The target is a DUF2190 family protein from unclassified Candidatus Hydrogenedentes.

Target sequence: MAFGAMGGPISGLIITCKTPDTGTVALEAGDAVKLTGDYEISNAFAEGDRVFGEAMADCAENGAAVPVRVRGVCVFRYSGTAPAVDGVSGVTPSTEAGRVLVADTSAARGLAVKVNPEAGTVEVLL

Starting binder sequence: HSLEEQIEQVIDTYLSNVKFAISQFENHKKEYPPGSKKMKQYEKAFKIQIKGHFEDFIRDLKAL

In silico complex, binder last:
Amino acid sequence: MAFGAMGGPISGLIITCKTPDTGTVALEAGDAVKLTGDYEISNAFAEGDRVFGEAMADCAENGAAVPVRVRGVCVFRYSGTAPAVDGVSGVTPSTEAGRVLVADTSAARGLAVKVNPEAGTVEVLL
Amino acid sequence: HSLEEQIEQVIDTYLSNVKFAISQFENHKKEYPPGSKKMKQYEKAFKIQIKGHFEDFIRDLKAL
């Protein structure tokens, strides 16, 4: 199954989100984020959280704009040993902020389509 | 789908995504004064958003 063959080319969507007004903000480009309010996102995951998208810029400020890729192929850093593409697994949040685990649980999002062990990243179709 | 239909789909998706990005940006312009710190942050985010859509557009055309 070729990249970009999902009913035609893989079209991405990037939307502008914001960081929370309070708390610590330490986003890096490539971080997985969750949705915490109206266009509000955070890389600080709790048990049961789901990946919303990929932060496209660094940010260390509260209430600040951050572009987030929410559809198409996202590139996340994974935690732990290199996972494998198995045709069914997506990603769940890791305990390391902004990182993911490849999983086929009910909390997983998307489909993992490529692992780059040299970069420590997984490409996920959301 | 024919190549022509695939090209049209890629174009339509890009235009739809740019229109949404512009809509978000117009809303942010209503909330913050020109030149403010917050408005500059939204300008930067908008540029990344548009650039990303264009890069996706080019990648999608090359994949046909």
């Amino acid at each position: 199954m070729a990249f970009g063959a999902m009913g035609g080319p893989i079209s991405g969507l990037i939307i502008t989100c914001k960081t929370p007004d309070t708390g610590t903000v330490a986003l890096e480009a490539g971080d997985a984020v969750k949705l915490t309010g109206d266009y509000e996102i955070s890389n600080a995951f709790a048990e049961g959280d789901r990946v919303f998208g990929e932060a496209m810029a660094d940010c260390a400020e509260n209430g600040a704009a951050v572009p987030v890729r929410v559809r198409g192929v996202c590139v996340f850093r994974y935690s732990g040993t290199a996972p494998a593409v198995d045709g069914v697994s997506g990603v769940t949040p890791s305990t390391e902020a902004g990182r993911v685990l490849v999983a086929d649980t009910s909390a997983a999002r998307g489909l993992a389509v490529k692992v780059n062990p040299e970069a420590g990243t997984v490409e996920v179709l959301l | 789908h024919s190549l022509e239909e695939q090209i049209e789909q890629v174009i339509d998706t890009y235009l739809s995504n740019v229109k949404f990005a512009i809509s978000q940006f117009e809303n942010h312009k209503k909330e913050y004064p020109p030149g403010s710190k917050k408005m500059k942050q939204y300008e930067k985010a908008f540029k990344i958003q548009i650039k990303g859509h264009f890069e996706d557009f080019i990648r999608d055309l090359k994949a046909l």

All structures here are computer models, and every effect on binding is estimated from them without experimental testing.

Trial 1 makes the binder mutations T13V, Q24Y, A45R and D56E. In the starting design, T13 rests on target S11, and Q24 packs against target T16 and hydrogen-bonds to its backbone. A45 sits against target A65 and P67, while D56 forms a salt bridge with target R69. Predicted binding is greatly reduced, and the starting design remains the incumbent, the best so far. The variant has no reliable modeled pose. Arginine may be too large for the space alanine fills, but no single mutation can be blamed.

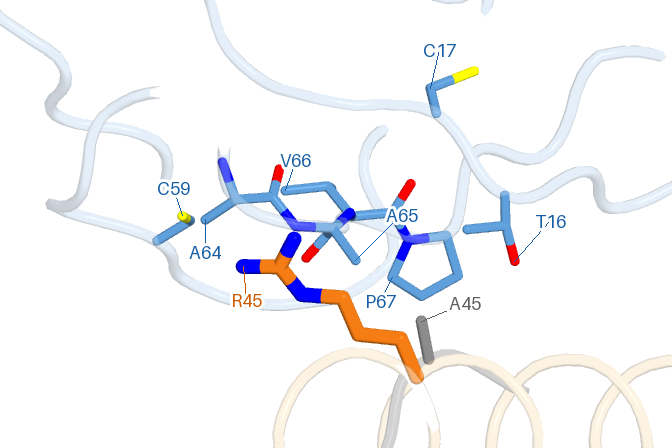
A45R overlaid on the starting pose near target A65, V66 and P67, with the old side chain gray, the new one orange and target residues blue. Here and below, any dashes link polar atoms that lie close in one sampled model; some don't hold up in repeat predictions, and the text doesn't count them.

Trial 2 combines A45L, Q49H, D56A and R59M. A45 and D56 have the contacts just described, and R59 has no steady partner. Q49 lies against target I14 and I15 and hydrogen-bonds to the I14 backbone and to target T16. The variant scores far below the incumbent. It cannot be placed on the target with confidence, so crowding at 45, altered hydrogen bonding at 49 and the missing charge at 56 are only possible causes.

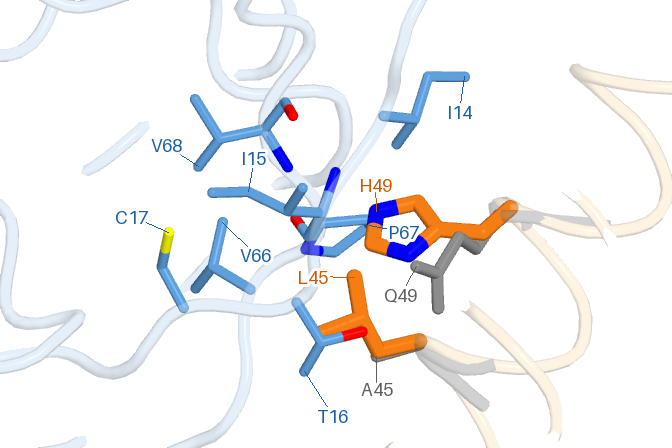
Q49H and A45L overlaid on the starting pose, near target I14, I15, T16 and P67.

Trial 3 tests Q24L alone, replacing the first-helix glutamine that bonds to the backbone of target T16. Predicted affinity falls sharply, and no dependable pose emerges. Leucine is similar in size to glutamine but cannot hydrogen-bond through its side chain. The likely lesson is that an exposed backbone group on a target strand needs a polar partner.

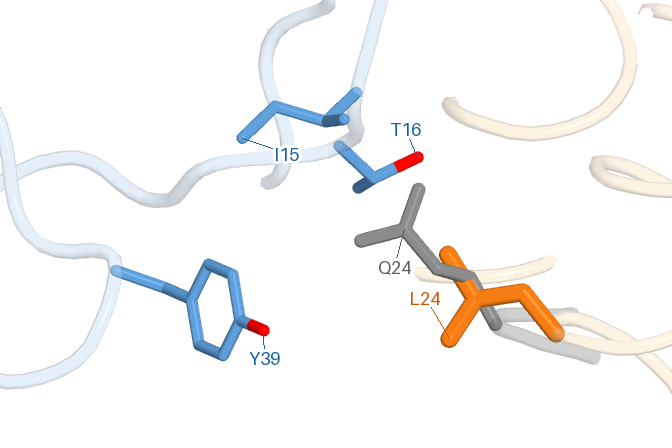
Q24L beside target I15, T16 and Y39.

Trial 4 makes D56L in the second helix, where aspartate pairs with target R69. The mutation is predicted to be deleterious. Leucine packs on target G12 and binder H53 gains contact with target L13, but binder T13 and L64 lose their contacts with target S11 and P9. The new packing apparently does not make up for the salt bridge.

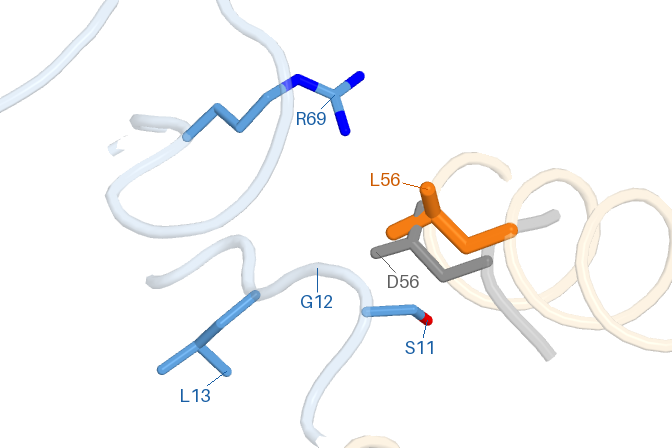
D56L with target S11, G12, L13 and R69.

Trial 5 introduces Q41S in the second helix. The glutamine hydrogen-bonds to target E61 and leans on target A64. Predicted binding is improved, and this variant becomes the incumbent. Serine keeps the A64 contact and bonds to the backbone of target A65. Binder K37 now packs on target E61, although binder H28 loses target T16 and binder K38 loses its bond to target G63. A short side chain bonding to backbone may hold the helix more precisely than a long, flexible one bonding to another side chain.

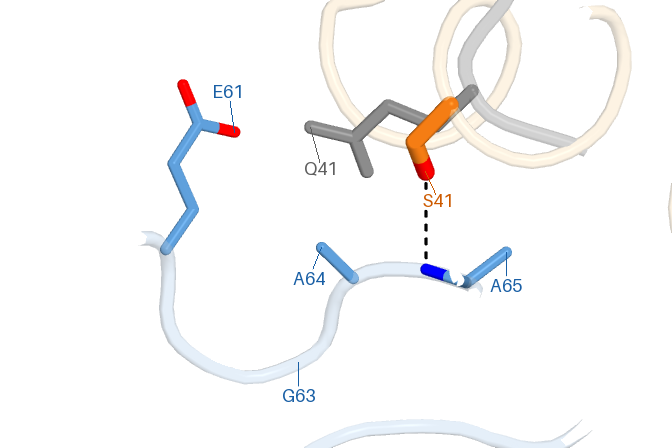
Q41S among target E61, G63, A64 and A65.

Trial 6 applies K37N, S41I, Q49I and D60W to the new incumbent. K37 lies against target E61, S41 bonds to target A65, and Q49 bonds to target I14 and T16. D60 packs on target P9 and bonds to the backbone of target I10. In silico, the variant underperforms badly. N37 bonds to E61, I41 packs on E61 and A64, I49 spreads over target I14 to T16 and P67, and W60 rests on target S11. New hydrogen bonds appear elsewhere, but those at 41, 49 and 60 are gone, and binder V10 and L64 leave P9. Together, these losses probably outweigh the added hydrophobic contact.

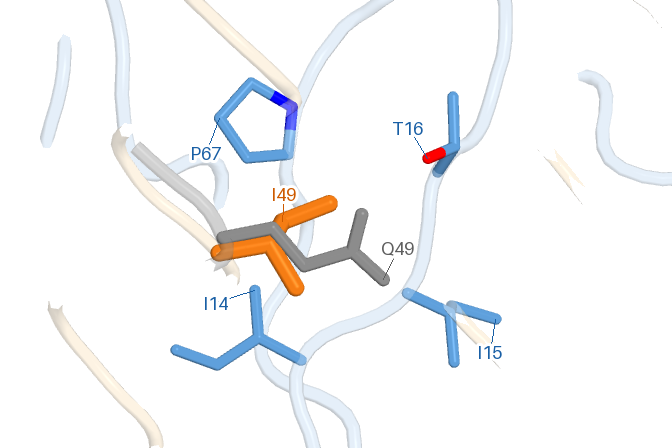
Q49I against target I14, I15, T16 and P67.

Trial 7 brings together F20I, K38L, D60Y and L64T. F20 packs on target I15, K38 grazes target G63, and both D60 and L64 meet target P9, with D60 also bonding to target I10. The set is predicted to be strongly deleterious. No trustworthy pose is found, and with contacts altered all along the binder, the cause cannot be located.

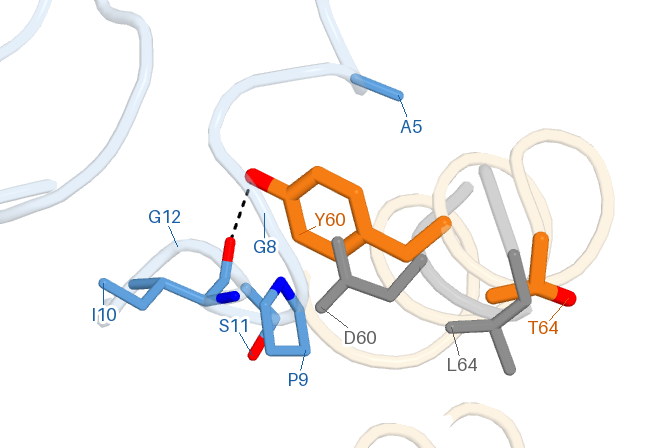
D60Y and L64T near target G8, P9, I10 and S11.

Trial 8 consists of V10M, K38N, Q49R and A63G. V10 touches target P9, K38 brushes target G63, Q49 holds target I14 to T16, and binder A63 rests on target A5. Predicted affinity falls steeply. Arginine reproduces the contacts of Q49 and N38 still brushes its neighbor, but M10 has no steady contact and the new glycine only grazes target M1. Binder H28 regains target T16, while binder Q24 releases it and binder D60 stops packing on P9. Losing the Q24 bond may matter, though which mutation causes that is unclear.

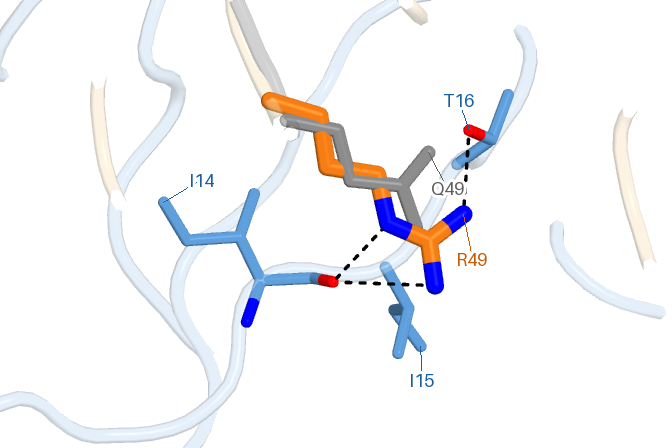
Q49R alongside target I14, I15 and T16.

Trial 9 makes I11T at a first-helix position with no steady target contact. Predicted binding is essentially unchanged, and the incumbent stays. Threonine also makes no lasting contact, which probably explains why the added polarity is tolerated.

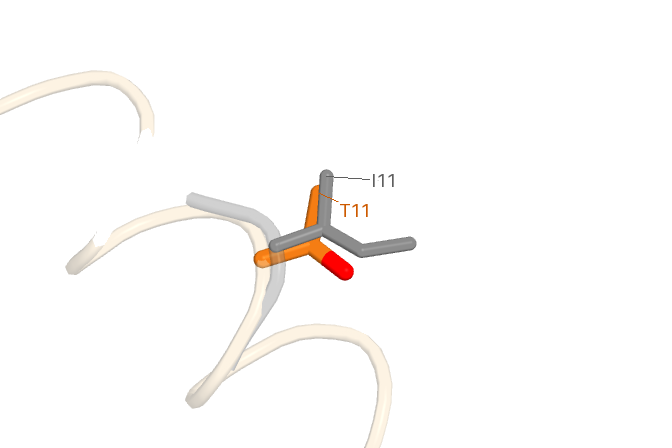
I11T, with no target residue close enough to draw.

Trial 10 changes the next binder residue with D12N, where the aspartate has no regular partner on the target. The mutation is predicted to be neutral and is not kept. Asparagine finds no partner either, so this charge appears dispensable. Binder K37 stops packing on target E61, at no evident cost.

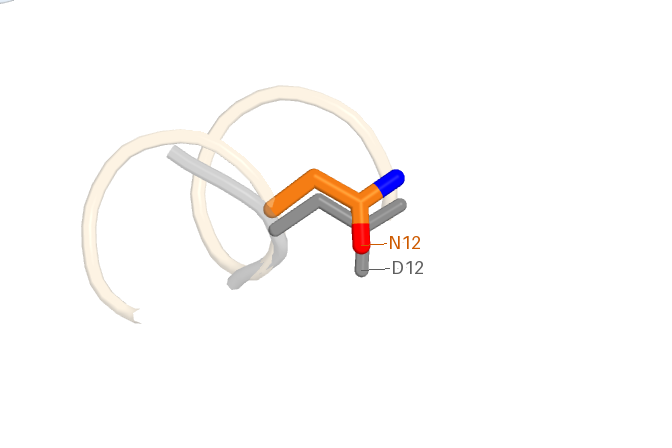
D12N, with no target residue within drawing range.

Trial 11 tests K19A, shortening a first-helix lysine that does not consistently touch the target. The variant scores about level with the incumbent, which is retained. Alanine likewise stays clear of the target, and its preference for helices brings no visible gain.

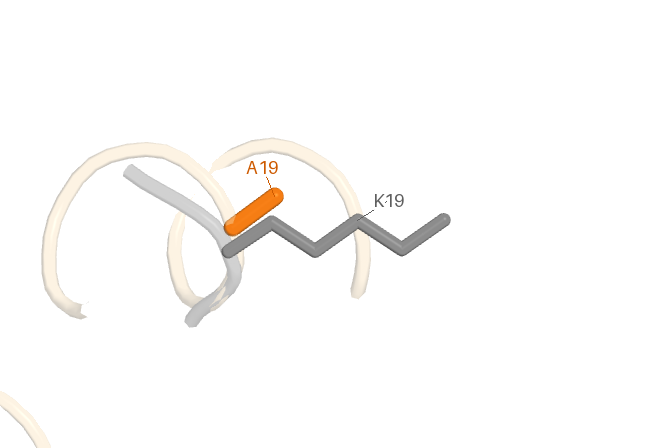
K19A, shown without target residues because none is near.

Trial 12 combines F20L, Q24I, D56E and D60S. The original residues engage target I15, T16, R69 and the P9–I10 loop, respectively. Predicted binding is severely reduced, and the model gives no credible pose. Isoleucine at 24 cannot make the backbone bond, echoing trial 3, but the other mutations may contribute. In particular, this trial cannot tell us whether glutamate alone would serve at 56.

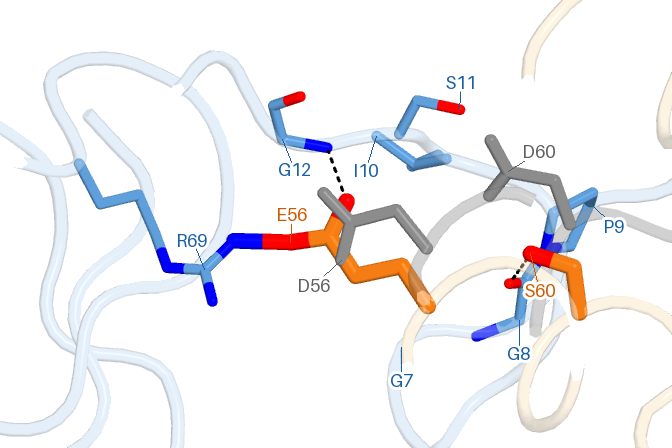
D60S and D56E near target P9, I10, S11, G12 and R69.

Trial 13 makes Q24A, removing most of the side chain that packs on and bonds to target T16. It scores well below the incumbent, by a large margin. Alanine makes no steady contact, binder Q49 loses its packing on target I15, and binder K37 loses target E61. Since both a small and a larger nonpolar residue fare poorly here, the glutamine's hydrogen bond is probably what counts.

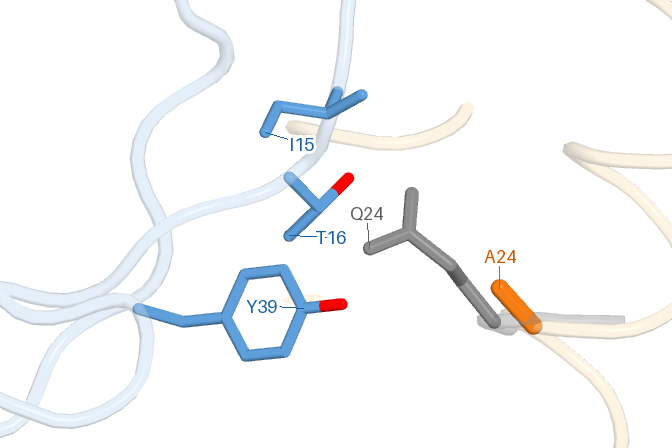
Q24A near target I15, T16 and Y39.

Trial 14 isolates F20L, at the first-helix position where an aromatic ring covers target I15. Predicted affinity falls. Leucine makes only glancing contact with target L13 and I15. Being hydrophobic is apparently not enough, and the reach and broad face of phenylalanine seem to suit this patch better.

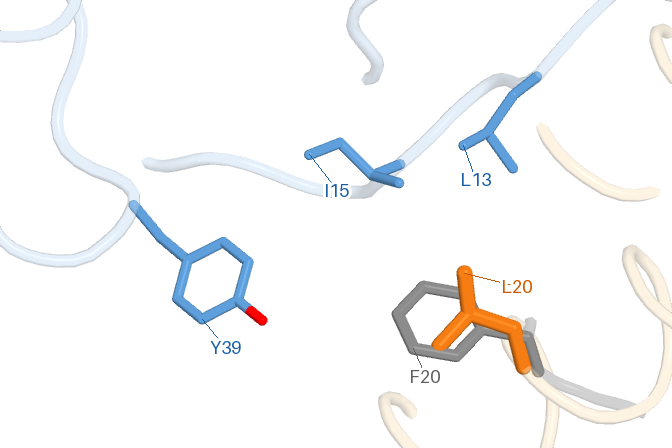
F20L with target L13, I15 and Y39.

Trial 15 introduces H53T in the second helix. The histidine packs on target I14 and hydrogen-bonds to its backbone. The variant outperforms the incumbent in silico by a wide margin and takes its place, with Q41S carried along. Threonine hardly reaches I14, so the contacts do not explain the gain. One possibility is that histidine crowds the target strand, whose I14 backbone already has a partner in binder Q49.

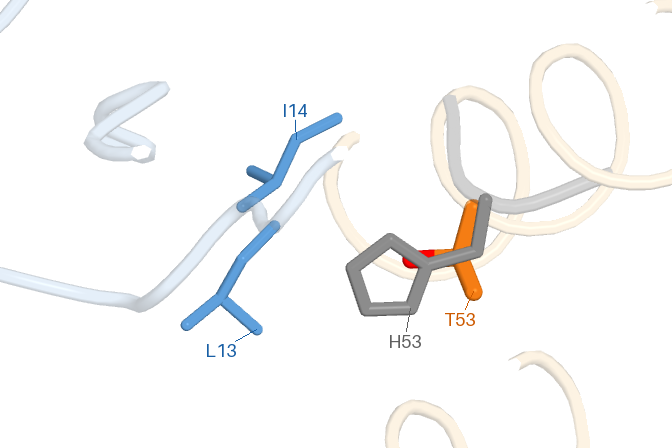
H53T next to target L13 and I14.

Trial 16 makes N17W, S41Y, T53M and R59Y. N17 bonds to the backbone of target G12, and S41 to that of target A65. T53 skims target I14, while R59 packs on target A2 and sits near the like charge of target R69. Predicted binding is much reduced. W17 packs on target L13, Y41 spreads across target C59, E61, A64 and A65, and M53 and Y59 make only faint contact. The bonds at 17 and 41 vanish, binder F20 leaves target I15, and binder Q24 leaves target T16. The added bulk may collectively push the first helix away.

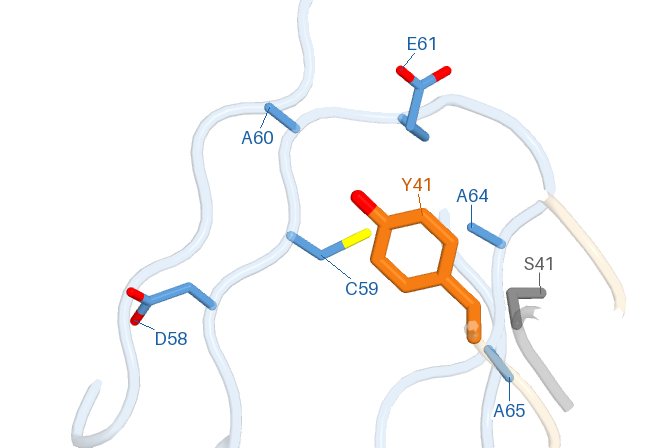
S41Y near target C59, E61, A64 and A65.

Trial 17 combines F25L and H28A in the first helix with K47G and K62E in the second. None of these residues has a steady target contact in the incumbent. The set is predicted to be beneficial, and it joins Q41S and H53T in a new incumbent. The replacements make no steady contact either, leaving the gain unexplained by the interface. Helix packing or a lower positive charge could be involved, but no one mutation can take the credit.

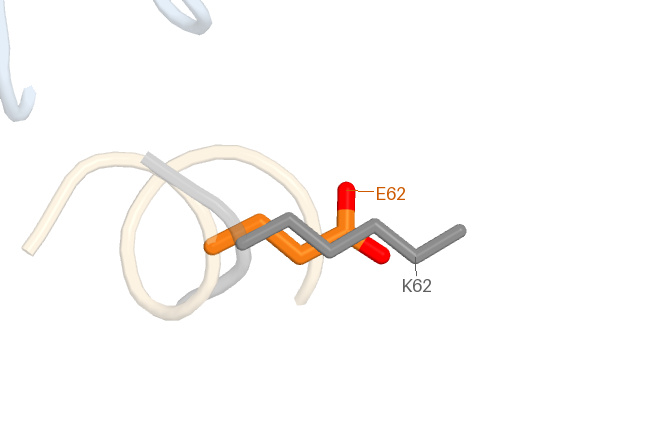
K62E, with no target residue near enough to show.

Trial 18 tests D56S at the aspartate that forms the salt bridge with target R69. Predicted affinity falls a long way. Serine packs on target G12 and bonds to its backbone, and the binder shifts. Binder S41 gains packing on target A65, but binder V10, T13 and N17 lose their contacts with target P9, S11 and G12. As with leucine in trial 4, a neutral residue meets G12 while contacts elsewhere slip, suggesting that the salt bridge helps position the whole binder.

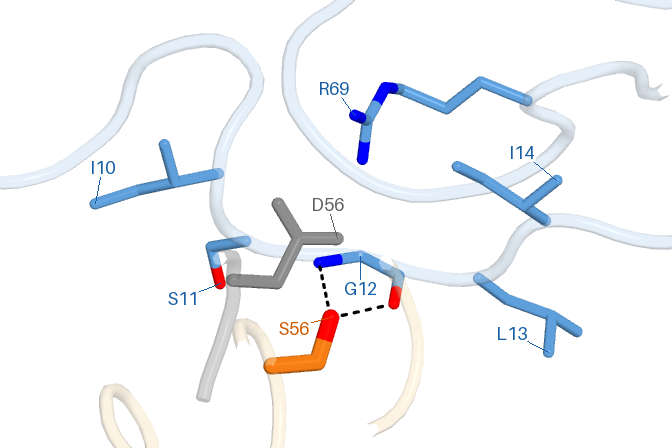
D56S with target S11, G12, L13 and R69.

Trial 19 makes L64K at the binder's C-terminus, where leucine packs on target P9. The mutation is predicted to be highly deleterious, and the incumbent stands. Lysine still touches P9, but binder D60 loses a bond to the target S11 backbone, binder A63 leaves target G8, and binder K37 stops packing on target E61. A flexible, charged side chain probably seats this end less well against the proline than a branched hydrophobic one.

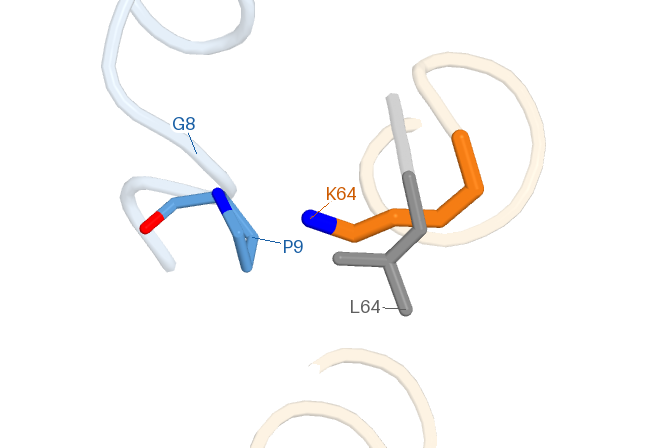
L64K beside target G8 and P9.

The best design overall comes from trial 17 and carries F25L, H28A, Q41S, K47G, H53T and K62E. It scores far above the starting design in silico, and its interface is modeled with confidence.

Final binder sequence: HSLEEQIEQVIDTYLSNVKFAISQLENAKKEYPPGSKKMKSYEKAFGIQIKGTFEDFIRDLEAL

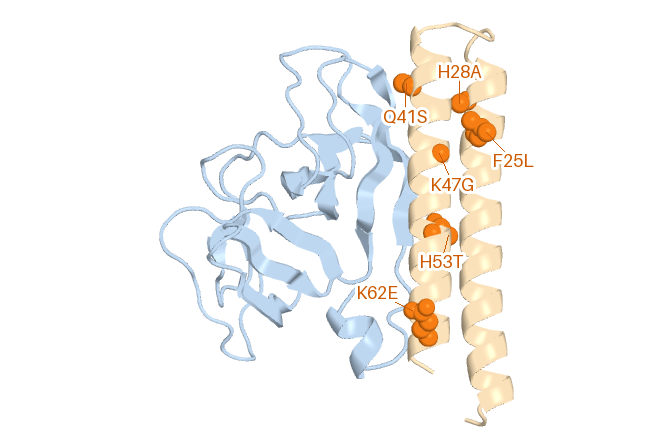
The final complex, with the target pale blue, the binder pale orange and the side chains that differ from the start as orange spheres.

For this target, the predictions favor a binder that offers polar side chains to exposed backbone. Glutamine at binder position 24, bonding to target T16, and serine at 41, bonding to target A65, have the most direct support. Binder N17, Q49 and D60 similarly meet the backbone at target G12, I14 and I10–S11, although they were changed only in combinations. Aspartate at 56 supplies the favored charge opposite target R69.

Around these polar contacts, the models prefer phenylalanine at binder position 20, against target I15 and Y39, and leucine at 64, against target P9. Binder V10 and A63 also cover that proline, while binder Y42, A45 and I48 lie along target A65 to P67, with their individual roles untested. Threonine is strongly preferred over histidine at 53, despite making less contact. Binder positions 11, 12 and 19 tolerate the substitutions tried.

The predictions argue against nonpolar residues at 24, neutral residues at 56, shrinking F20 to leucine and placing lysine at 64. They also disfavor exchanging several backbone hydrogen bonds at once for bulky side chains, even when those side chains touch more of the target.